# Fitting a nanobody loop to the strands of a beta-sandwich

Beta strands set a binder two chemical tasks at once. Their exposed backbone groups need precisely placed hydrogen-bond partners to replace water, while their side chains, here a mix of hydrocarbons, aromatic rings and arginines, each need suitable neighbours. Our target is an LtfC/p132/Gp6 beta-sandwich domain-containing protein, and the binder is a nanobody. All structures and binding changes here are computed predictions, and none has been confirmed by measurement.

Target sequence: MDYTDIGAPQQRIRIWLKRGSPLRFALSPVTLPAGATVTLEAGARSFPATVTADSVSWRIEPADADLIPDRAVVRIRCMFLDDPTTVEPWLKGVVARDD

Starting nanobody: QVQLQESGGGLVQAGGSLRLSCAASGGTSDIDAMAWFRQAPGKAREFAAGIDWDDGETDYEDSVKGRFTISRDNAKNTMYLQMNSLKPEDTAVYYCAAGENGEVKSLGLLQLYHYWGKGTQVTVSS

Predicted starting complex, target first:
Amino acid sequence: MDYTDIGAPQQRIRIWLKRGSPLRFALSPVTLPAGATVTLEAGARSFPATVTADSVSWRIEPADADLIPDRAVVRIRCMFLDDPTTVEPWLKGVVARDD
Amino acid sequence: QVQLQESGGGLVQAGGSLRLSCAASGGTSDIDAMAWFRQAPGKAREFAAGIDWDDGETDYEDSVKGRFTISRDNAKNTMYLQMNSLKPEDTAVYYCAAGENGEVKSLGLLQLYHYWGKGTQVTVSS
């Protein structure tokens, strides 16, 4: 198995948002166990990823993306379907706006 | 459609130096990050060094800081990795990677890179 890890602690994700544009991106390759989910939190808002066989992705429409404030903290987390449930933090970062 | 070609790998004694090159060709206008990842036998591919293709900011894995220097020549669409004070632990296949991520950036995150070279072997003998 490839031991590629998402969420290396030294790296930060930065997301630049522009008013009127959707936020779209994907992490690939990513293979998850059945039932696992991934969520992007930004400020007080939470957005589930679309999970495919080899990727996780987001499309957050301007109606939602425009509401995320400048400098909002971003967290991406994976929740596994375990007993007990495992939550694995993947990425942390910040939103920047220049609109 | 972006093509990446590594060169400069080889055999070197511990304490020696090598310079890797990665030439990018094809539809390169949207590349916004480039990096070197490395994979030792039996291990996962891991980040070594990256460079923001827009502003030139760099990042390094802790184990190579101070020994490796990543740089670019925008006129040639070429990235370089100067590797000094090489150790046997640096033995790996070194892969060039390039990303087109627009407004999302993390230089060390393998999953944000879309184009990959075939790799070049670096072997450091003790």

Numbering runs sequentially along each chain, without an antibody scheme. Every binder residue discussed lies in the CDR3 loop, between positions 99 and 114; lower numbers belong to the target.

At the start, the binder's Glu103, Lys105 and Gln111 pair their backbones with the target's Trp16, Arg14 and Ser28, respectively. Val104, Leu109 and Leu112 supply hydrophobic contacts. Each design applies one or more swaps to the template, the best design so far, and is compared with it.

## 1. p.Val104Pro

The modelled interaction gets much weaker, and the starting nanobody remains the template. Val104 rests against the target's Ile13 and Phe25, whereas the proline design finds no reliable binding position. Proline lacks a backbone NH and restricts the chain's shape, which probably disrupts the strand pairing on either side.

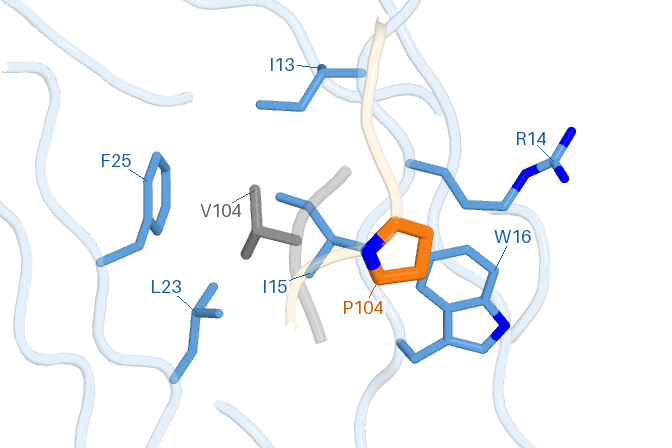
p.Val104Pro overlaid on the earlier pose near Ile13, Ile15 and Phe25, with the old side chain gray, the new one orange and target residues blue. Here and below, any dashes link polar atoms that lie close in one sampled model; the discussion ignores those that don't recur across predictions.

## 2. p.Glu103Ser

This swap makes the modelled interaction stronger and enters the template. Glutamate lies against Trp16. Serine gives up that packing but keeps the backbone bond, touches Leu23 and hydrogen-bonds to the backbone of Arg24. Next door, Val104 now reaches Ile15. A short, neutral side chain may let the loop settle closer to the strands.

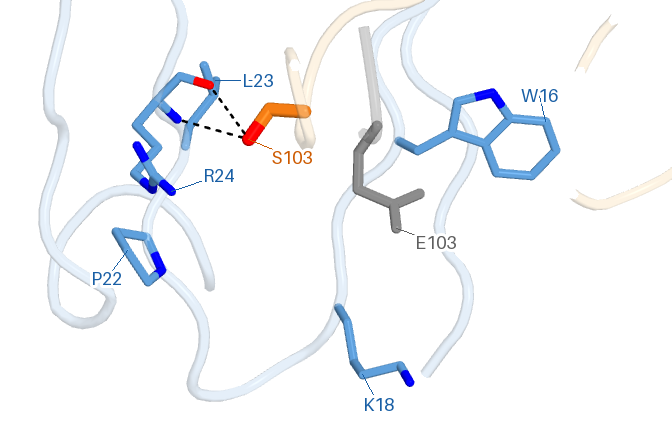
p.Glu103Ser with the target's Trp16, Leu23 and Arg24.

## 3. p.Ser103Thr + p.Leu112Phe

The modelled interaction weakens sharply, so neither swap is kept. Ser103's hydrogen bonds and Leu112's contact with Leu27 give way to a complex with no dependable arrangement. Both replacements add bulk, making crowding plausible, but their effects cannot be separated.

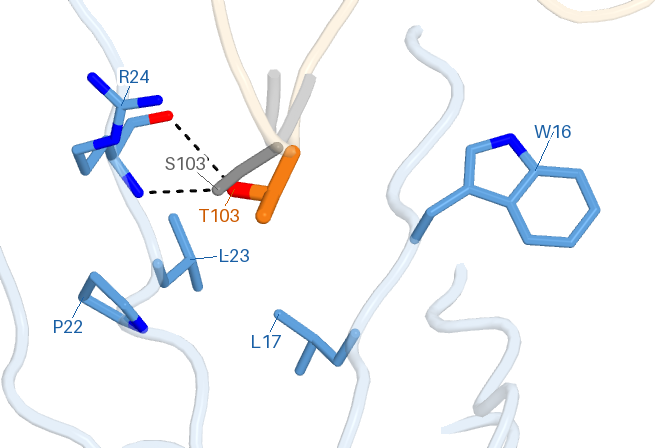
p.Ser103Thr beside the target's Trp16, Pro22, Leu23 and Arg24.

## 4. p.Gly102Pro

Here the modelled interaction gets weaker, and the template stands. Gly102 has no lasting target contact, and proline only grazes Trp16 and Arg24. Meanwhile Val104 loses Ile15, suggesting that the rigid ring shifts the neighbouring stretch of loop.

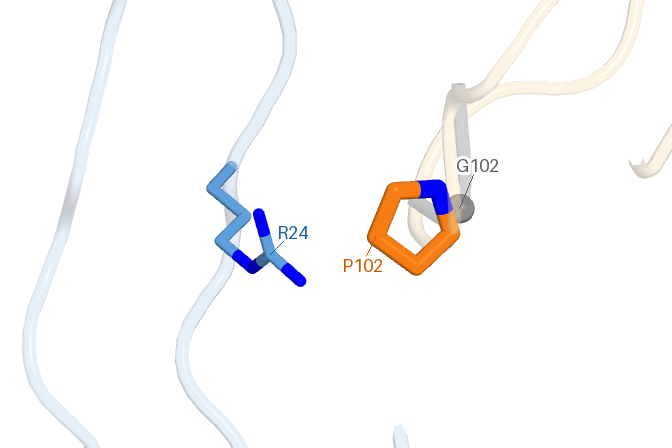
p.Gly102Pro near the target's Arg24.

## 5. p.Ser106Asp

Aspartate gives a weaker modelled interaction and is dropped. In this template Ser106 only brushes Arg12 and Ile13. Aspartate also brushes Gln11, but forms no salt bridge with the nearby arginine. His114 gains a hydrogen bond to Ala26's backbone, while Val104 loses Ile15. The new charge may be giving up water without finding a partner.

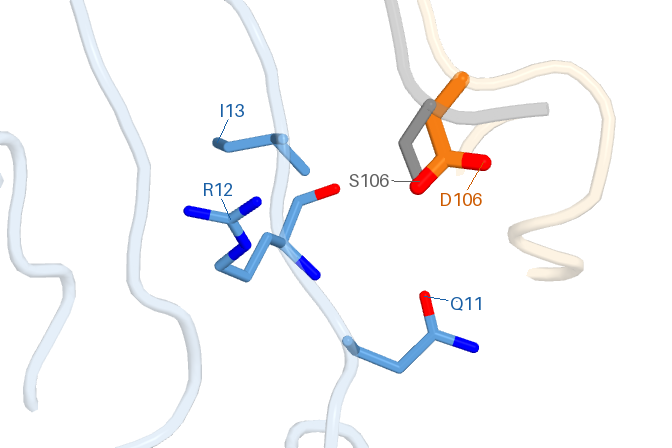
p.Ser106Asp alongside the target's Gln11, Arg12 and Ile13.

## 6. p.Asn101Asp + p.Gly102Ser

The modelled interaction gets stronger, and both swaps join Ser103 in the template. Neither old residue holds a persistent contact. Now Asp101 forms a salt bridge with Arg24 and hydrogen-bonds to it through its own backbone, while Ser102 lies against Phe25. Ser103 adds a bond to Pro22's backbone. More of the loop engages the target, though neither swap can take sole credit.

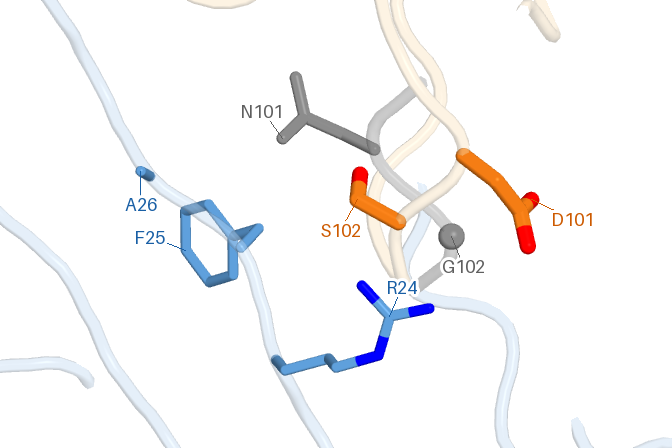
p.Asn101Asp + p.Gly102Ser with the target's Arg24, Phe25 and Ala26.

## 7. p.Ser103Met + p.Val104Ser

A far weaker modelled interaction rules this pair out. In the template, Ser103 bonds to the backbones of Trp16, Pro22 and Arg24, and Val104 covers Ile13, Ile15 and Phe25. The new design has no trustworthy placement. It puts a long nonpolar chain among polar backbone groups and a hydroxyl against a greasy patch, and either mismatch could be responsible.

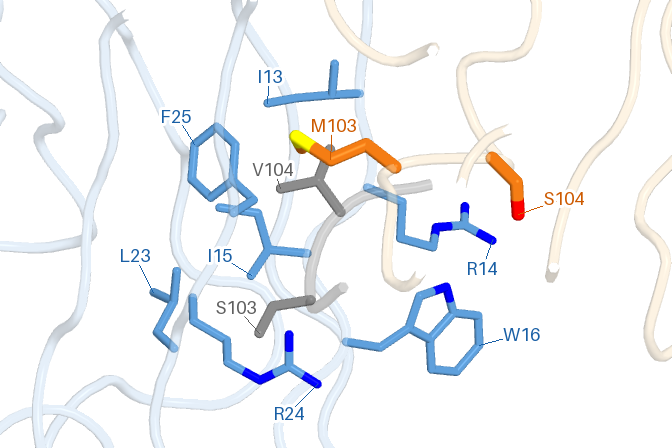
p.Ser103Met + p.Val104Ser overlaid on the earlier pose, with the target's Ile13, Ile15, Trp16, Arg24 and Phe25.

## 8. p.Gly99Gln + p.Gln111Tyr

With these swaps the modelled interaction gets much stronger, and both are carried forward. Tyr111 keeps glutamine's backbone bond to Ser28 and its contacts with Ile6, Leu27 and Ser28, then extends to Pro29. His114 also settles against Ala26. Aromatic rings often sit well on proline, so tyrosine is the likelier contributor. Position 99 has no stable target contact before or after, but an effect on loop shape remains possible.

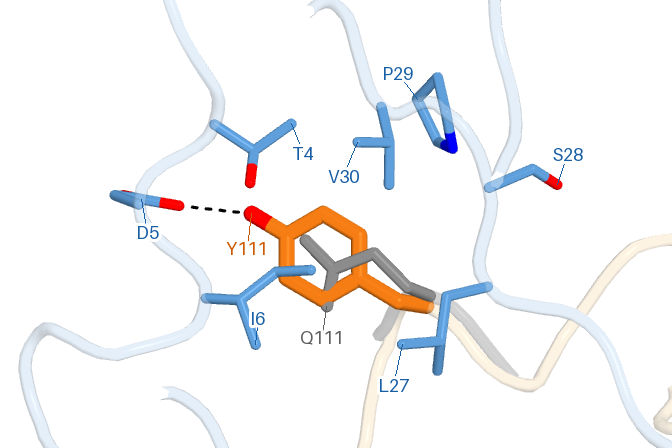
p.Gln111Tyr among the target's Ile6, Leu27, Ser28 and Pro29.

## 9. p.Val104Ser + p.Leu112Ile

The modelled interaction becomes much weaker, leaving the template unchanged. Ser104 keeps Phe25 and gains a bond to Arg14's backbone, but loses Ile13 and Ile15. Position 112 trades Leu27 for Phe25. Asp101's backbone bond to Arg24, Ser102's contact with Phe25 and Ser103's bond to Pro22 also vanish. Altering these hydrophobic anchors seems to loosen the loop more than a new hydrogen bond can offset.

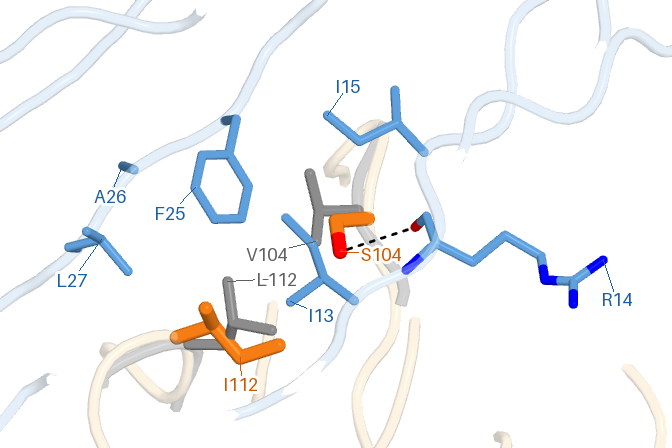
p.Val104Ser + p.Leu112Ile with the target's Ile13, Ile15, Phe25 and Leu27.

## 10. p.Ser103Thr + p.His114Asn

This pair weakens the modelled interaction and is set aside. Threonine preserves serine's contacts and adds packing against Arg24. Asn114, however, keeps neither histidine's hydrogen bonds to Ala26 and Ser28 nor its packing on Ala26. That points toward position 114, although threonine's extra methyl group may carry its own cost.

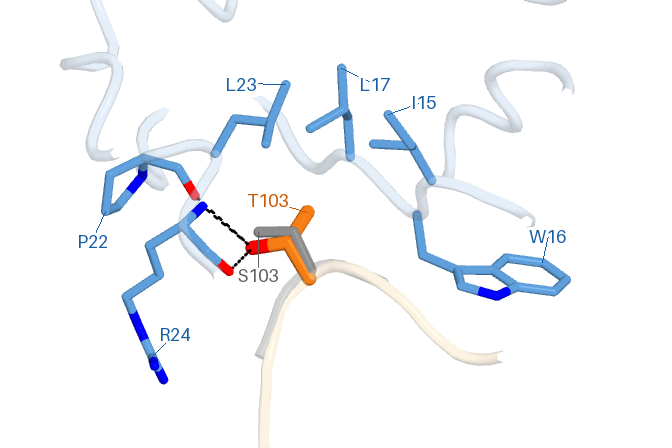
p.Ser103Thr amid the target's Trp16, Pro22, Leu23 and Arg24.

## 11. p.Ser103Gly + p.Lys105Arg

The result is a weaker modelled interaction, and the template stays. Arg105 reproduces lysine's backbone bond to Arg14 and its packing on Trp16. Gly103 retains only the backbone bond to Trp16, losing Pro22, Leu23 and Arg24, and Asp101's backbone bond goes too. Smallness alone is apparently insufficient at 103, where serine's hydroxyl probably helps organize the contacts.

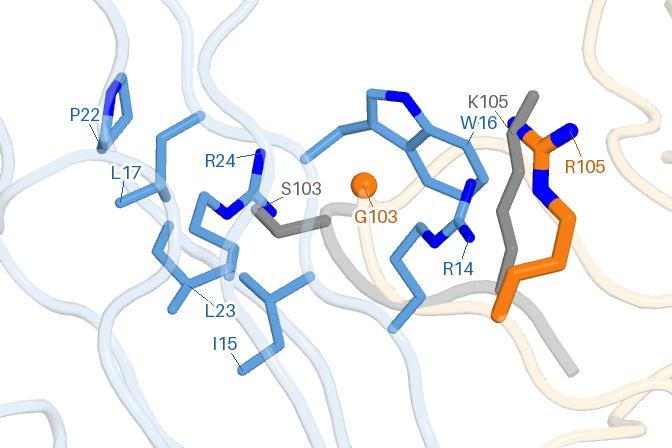
p.Ser103Gly + p.Lys105Arg with the target's Arg14, Trp16, Leu23 and Arg24.

## 12. p.Asp101Ser + p.Gly108Arg

The modelled interaction is essentially unchanged, and the swaps are not adopted. Ser101 keeps the backbone bond to Arg24 but cannot form the salt bridge. Arg108, like glycine, merely skims Gln11. Unless the two effects cancel, the salt bridge contributes little.

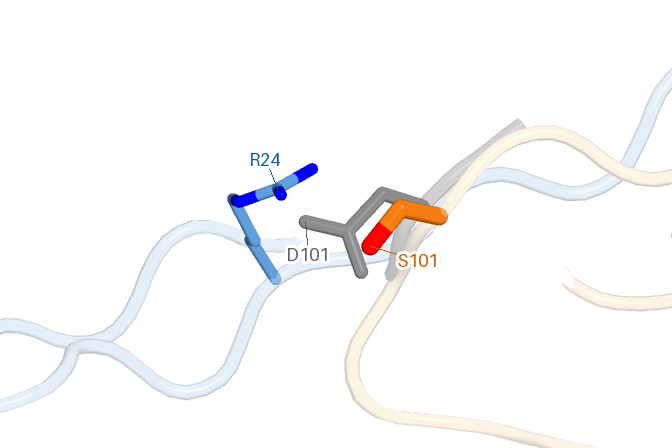
p.Asp101Ser next to the target's Arg24.

## 13. p.Lys105Gln + p.His114Phe

These swaps leave the modelled interaction weaker and are discarded. Gln105 keeps lysine's contacts and adds hydrogen bonds to Arg14 and Trp16. Phe114 lies against Ala26 and Ser28, but its ring cannot make histidine's hydrogen bonds. Those lost bonds could explain the decline, as could removing lysine's positive charge from beside the Trp16 ring.

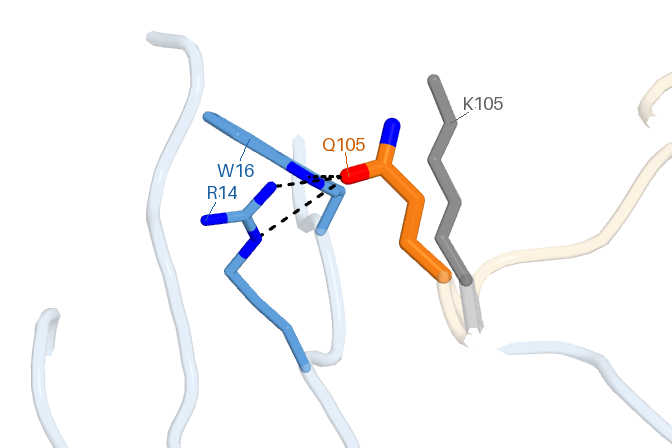
p.Lys105Gln with the target's Arg14 and Trp16.

## 14. p.Ser102Trp + p.Ser103Asp

The modelled interaction gets markedly weaker, so both serines stay. Trp102 adds Arg24 to the existing Phe25 contact. Asp103 holds Trp16, Leu23 and a bond to Arg24's backbone, but loses the Pro22 bond and the backbone-to-backbone pairing with Arg24. A carboxylate is a poor partner for backbone carbonyls, which may explain this, though tryptophan's bulk could also distort the loop.

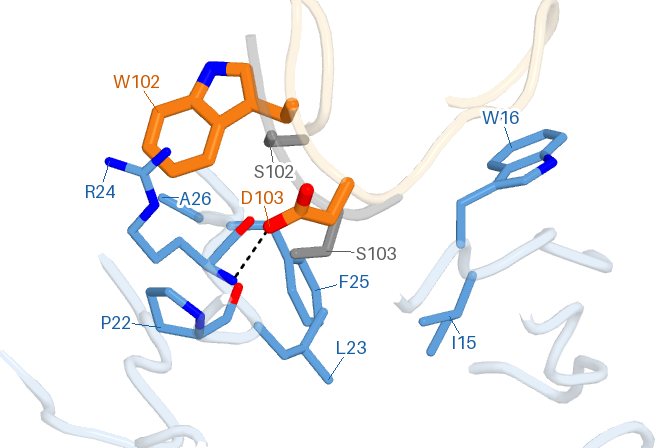
p.Ser102Trp + p.Ser103Asp near the target's Trp16, Pro22, Arg24 and Phe25.

## 15. p.Asp101Phe

The modelled interaction holds about level, and the template keeps Asp101. Phenylalanine hardly meets Arg24, giving up both the salt bridge and the backbone bond. Because this swap comes alone, it is better evidence that those contacts are dispensable. Exposed ion pairs often yield little, since water already solvates both charges well.

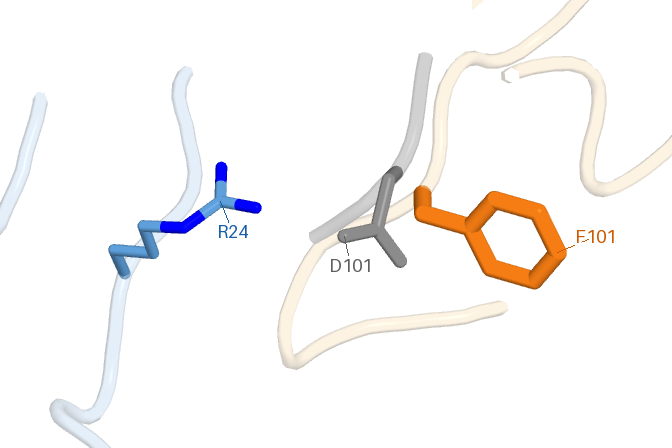
p.Asp101Phe beside the target's Arg24.

## 16. p.Ser103Asp + p.Tyr111Gln

Together these make the modelled interaction far weaker, and neither is retained. Returning to Gln111 forfeits Pro29. Asp103 keeps Trp16 and Leu23 but loses its bonds to Pro22 and Arg24. Asp101's backbone bond, Ser102's contact with Phe25 and His114's bond to Ala26 also disappear. Both ends of the interface appear to loosen, so the loss cannot be assigned to one swap.

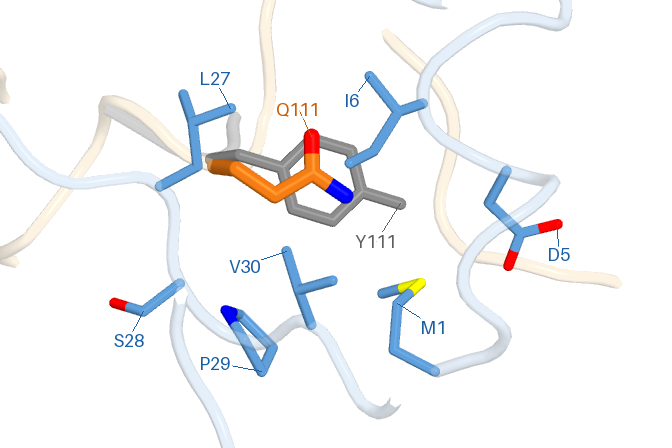
p.Tyr111Gln with the target's Ile6, Leu27, Ser28 and Pro29.

## 17. p.Tyr111Arg + p.Tyr113Leu

The modelled interaction weakens greatly, and the template is unchanged. Arg111 keeps tyrosine's contacts and adds salt bridges to Asp2 and Asp5, plus a bond to Pro29's backbone. Leu113 loses tyrosine's faint touch on Ser28, and Lys105 comes off Trp16. These contacts do not readily explain so large a decline. Arginine may replace a flat ring poorly, or Tyr113 may support the loop from within.

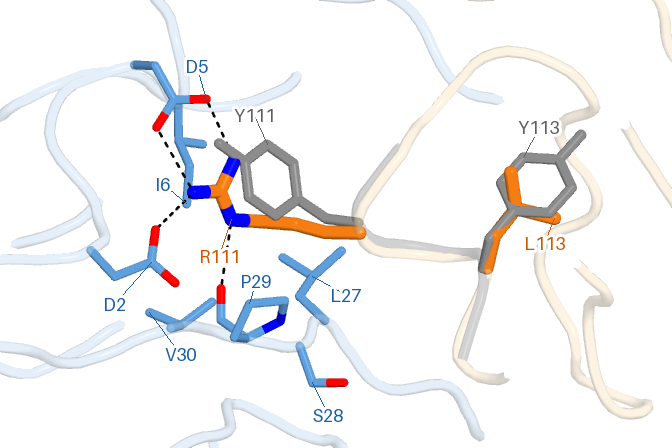
p.Tyr111Arg + p.Tyr113Leu with the target's Asp2, Asp5, Ile6, Ser28 and Pro29.

## What this target wants from a binder

The best overall is design 8, which carries p.Gly99Gln + p.Asn101Asp + p.Gly102Ser + p.Glu103Ser + p.Gln111Tyr. Its modelled interaction is much stronger than the starting nanobody's, and its interface is predicted with confidence.

Final nanobody: QVQLQESGGGLVQAGGSLRLSCAASGGTSDIDAMAWFRQAPGKAREFAAGIDWDDGETDYEDSVKGRFTISRDNAKNTMYLQMNSLKPEDTAVYYCAAQEDSSVKSLGLLYLYHYWGKGTQVTVSS

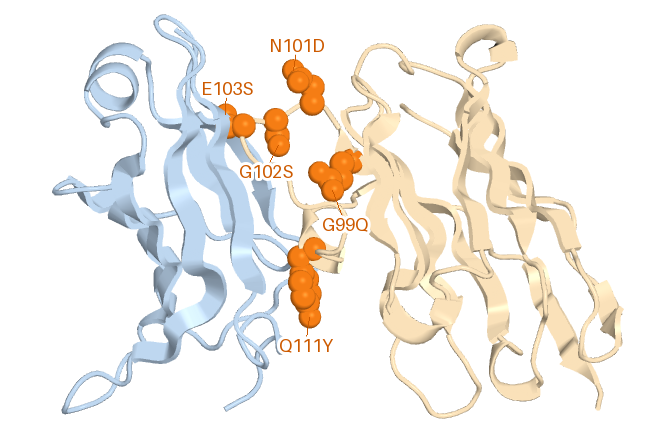
The whole final complex, with the target pale blue, the binder pale orange and side chains that differ from the start as orange spheres.

The predictions favor a CDR3 that pairs its backbone with the target's Arg14, Trp16, Arg24 and Ser28. At binder position 103 they favor serine, small and neutral, among the target's backbone groups. Beside it belong a hydrophobic valine at 104 for Ile13, Ile15 and Phe25, and lysine at 105 along Trp16.

Farther along, the favored design has an aromatic tyrosine at 111 spanning Ile6 to Pro29, leucine at 112 against Leu27, and histidine at 114, whose ring can both pack and hydrogen-bond. The untested Leu109 covers Leu91. Position 101 is tolerant, and several of the other preferences rest on paired swaps.

The predictions argue against proline at 102 or 104, acids at 103 or 106 and, less directly, a polar residue at 104. They favor preserving backbone pairing and close hydrophobic fit over adding salt bridges around the rim.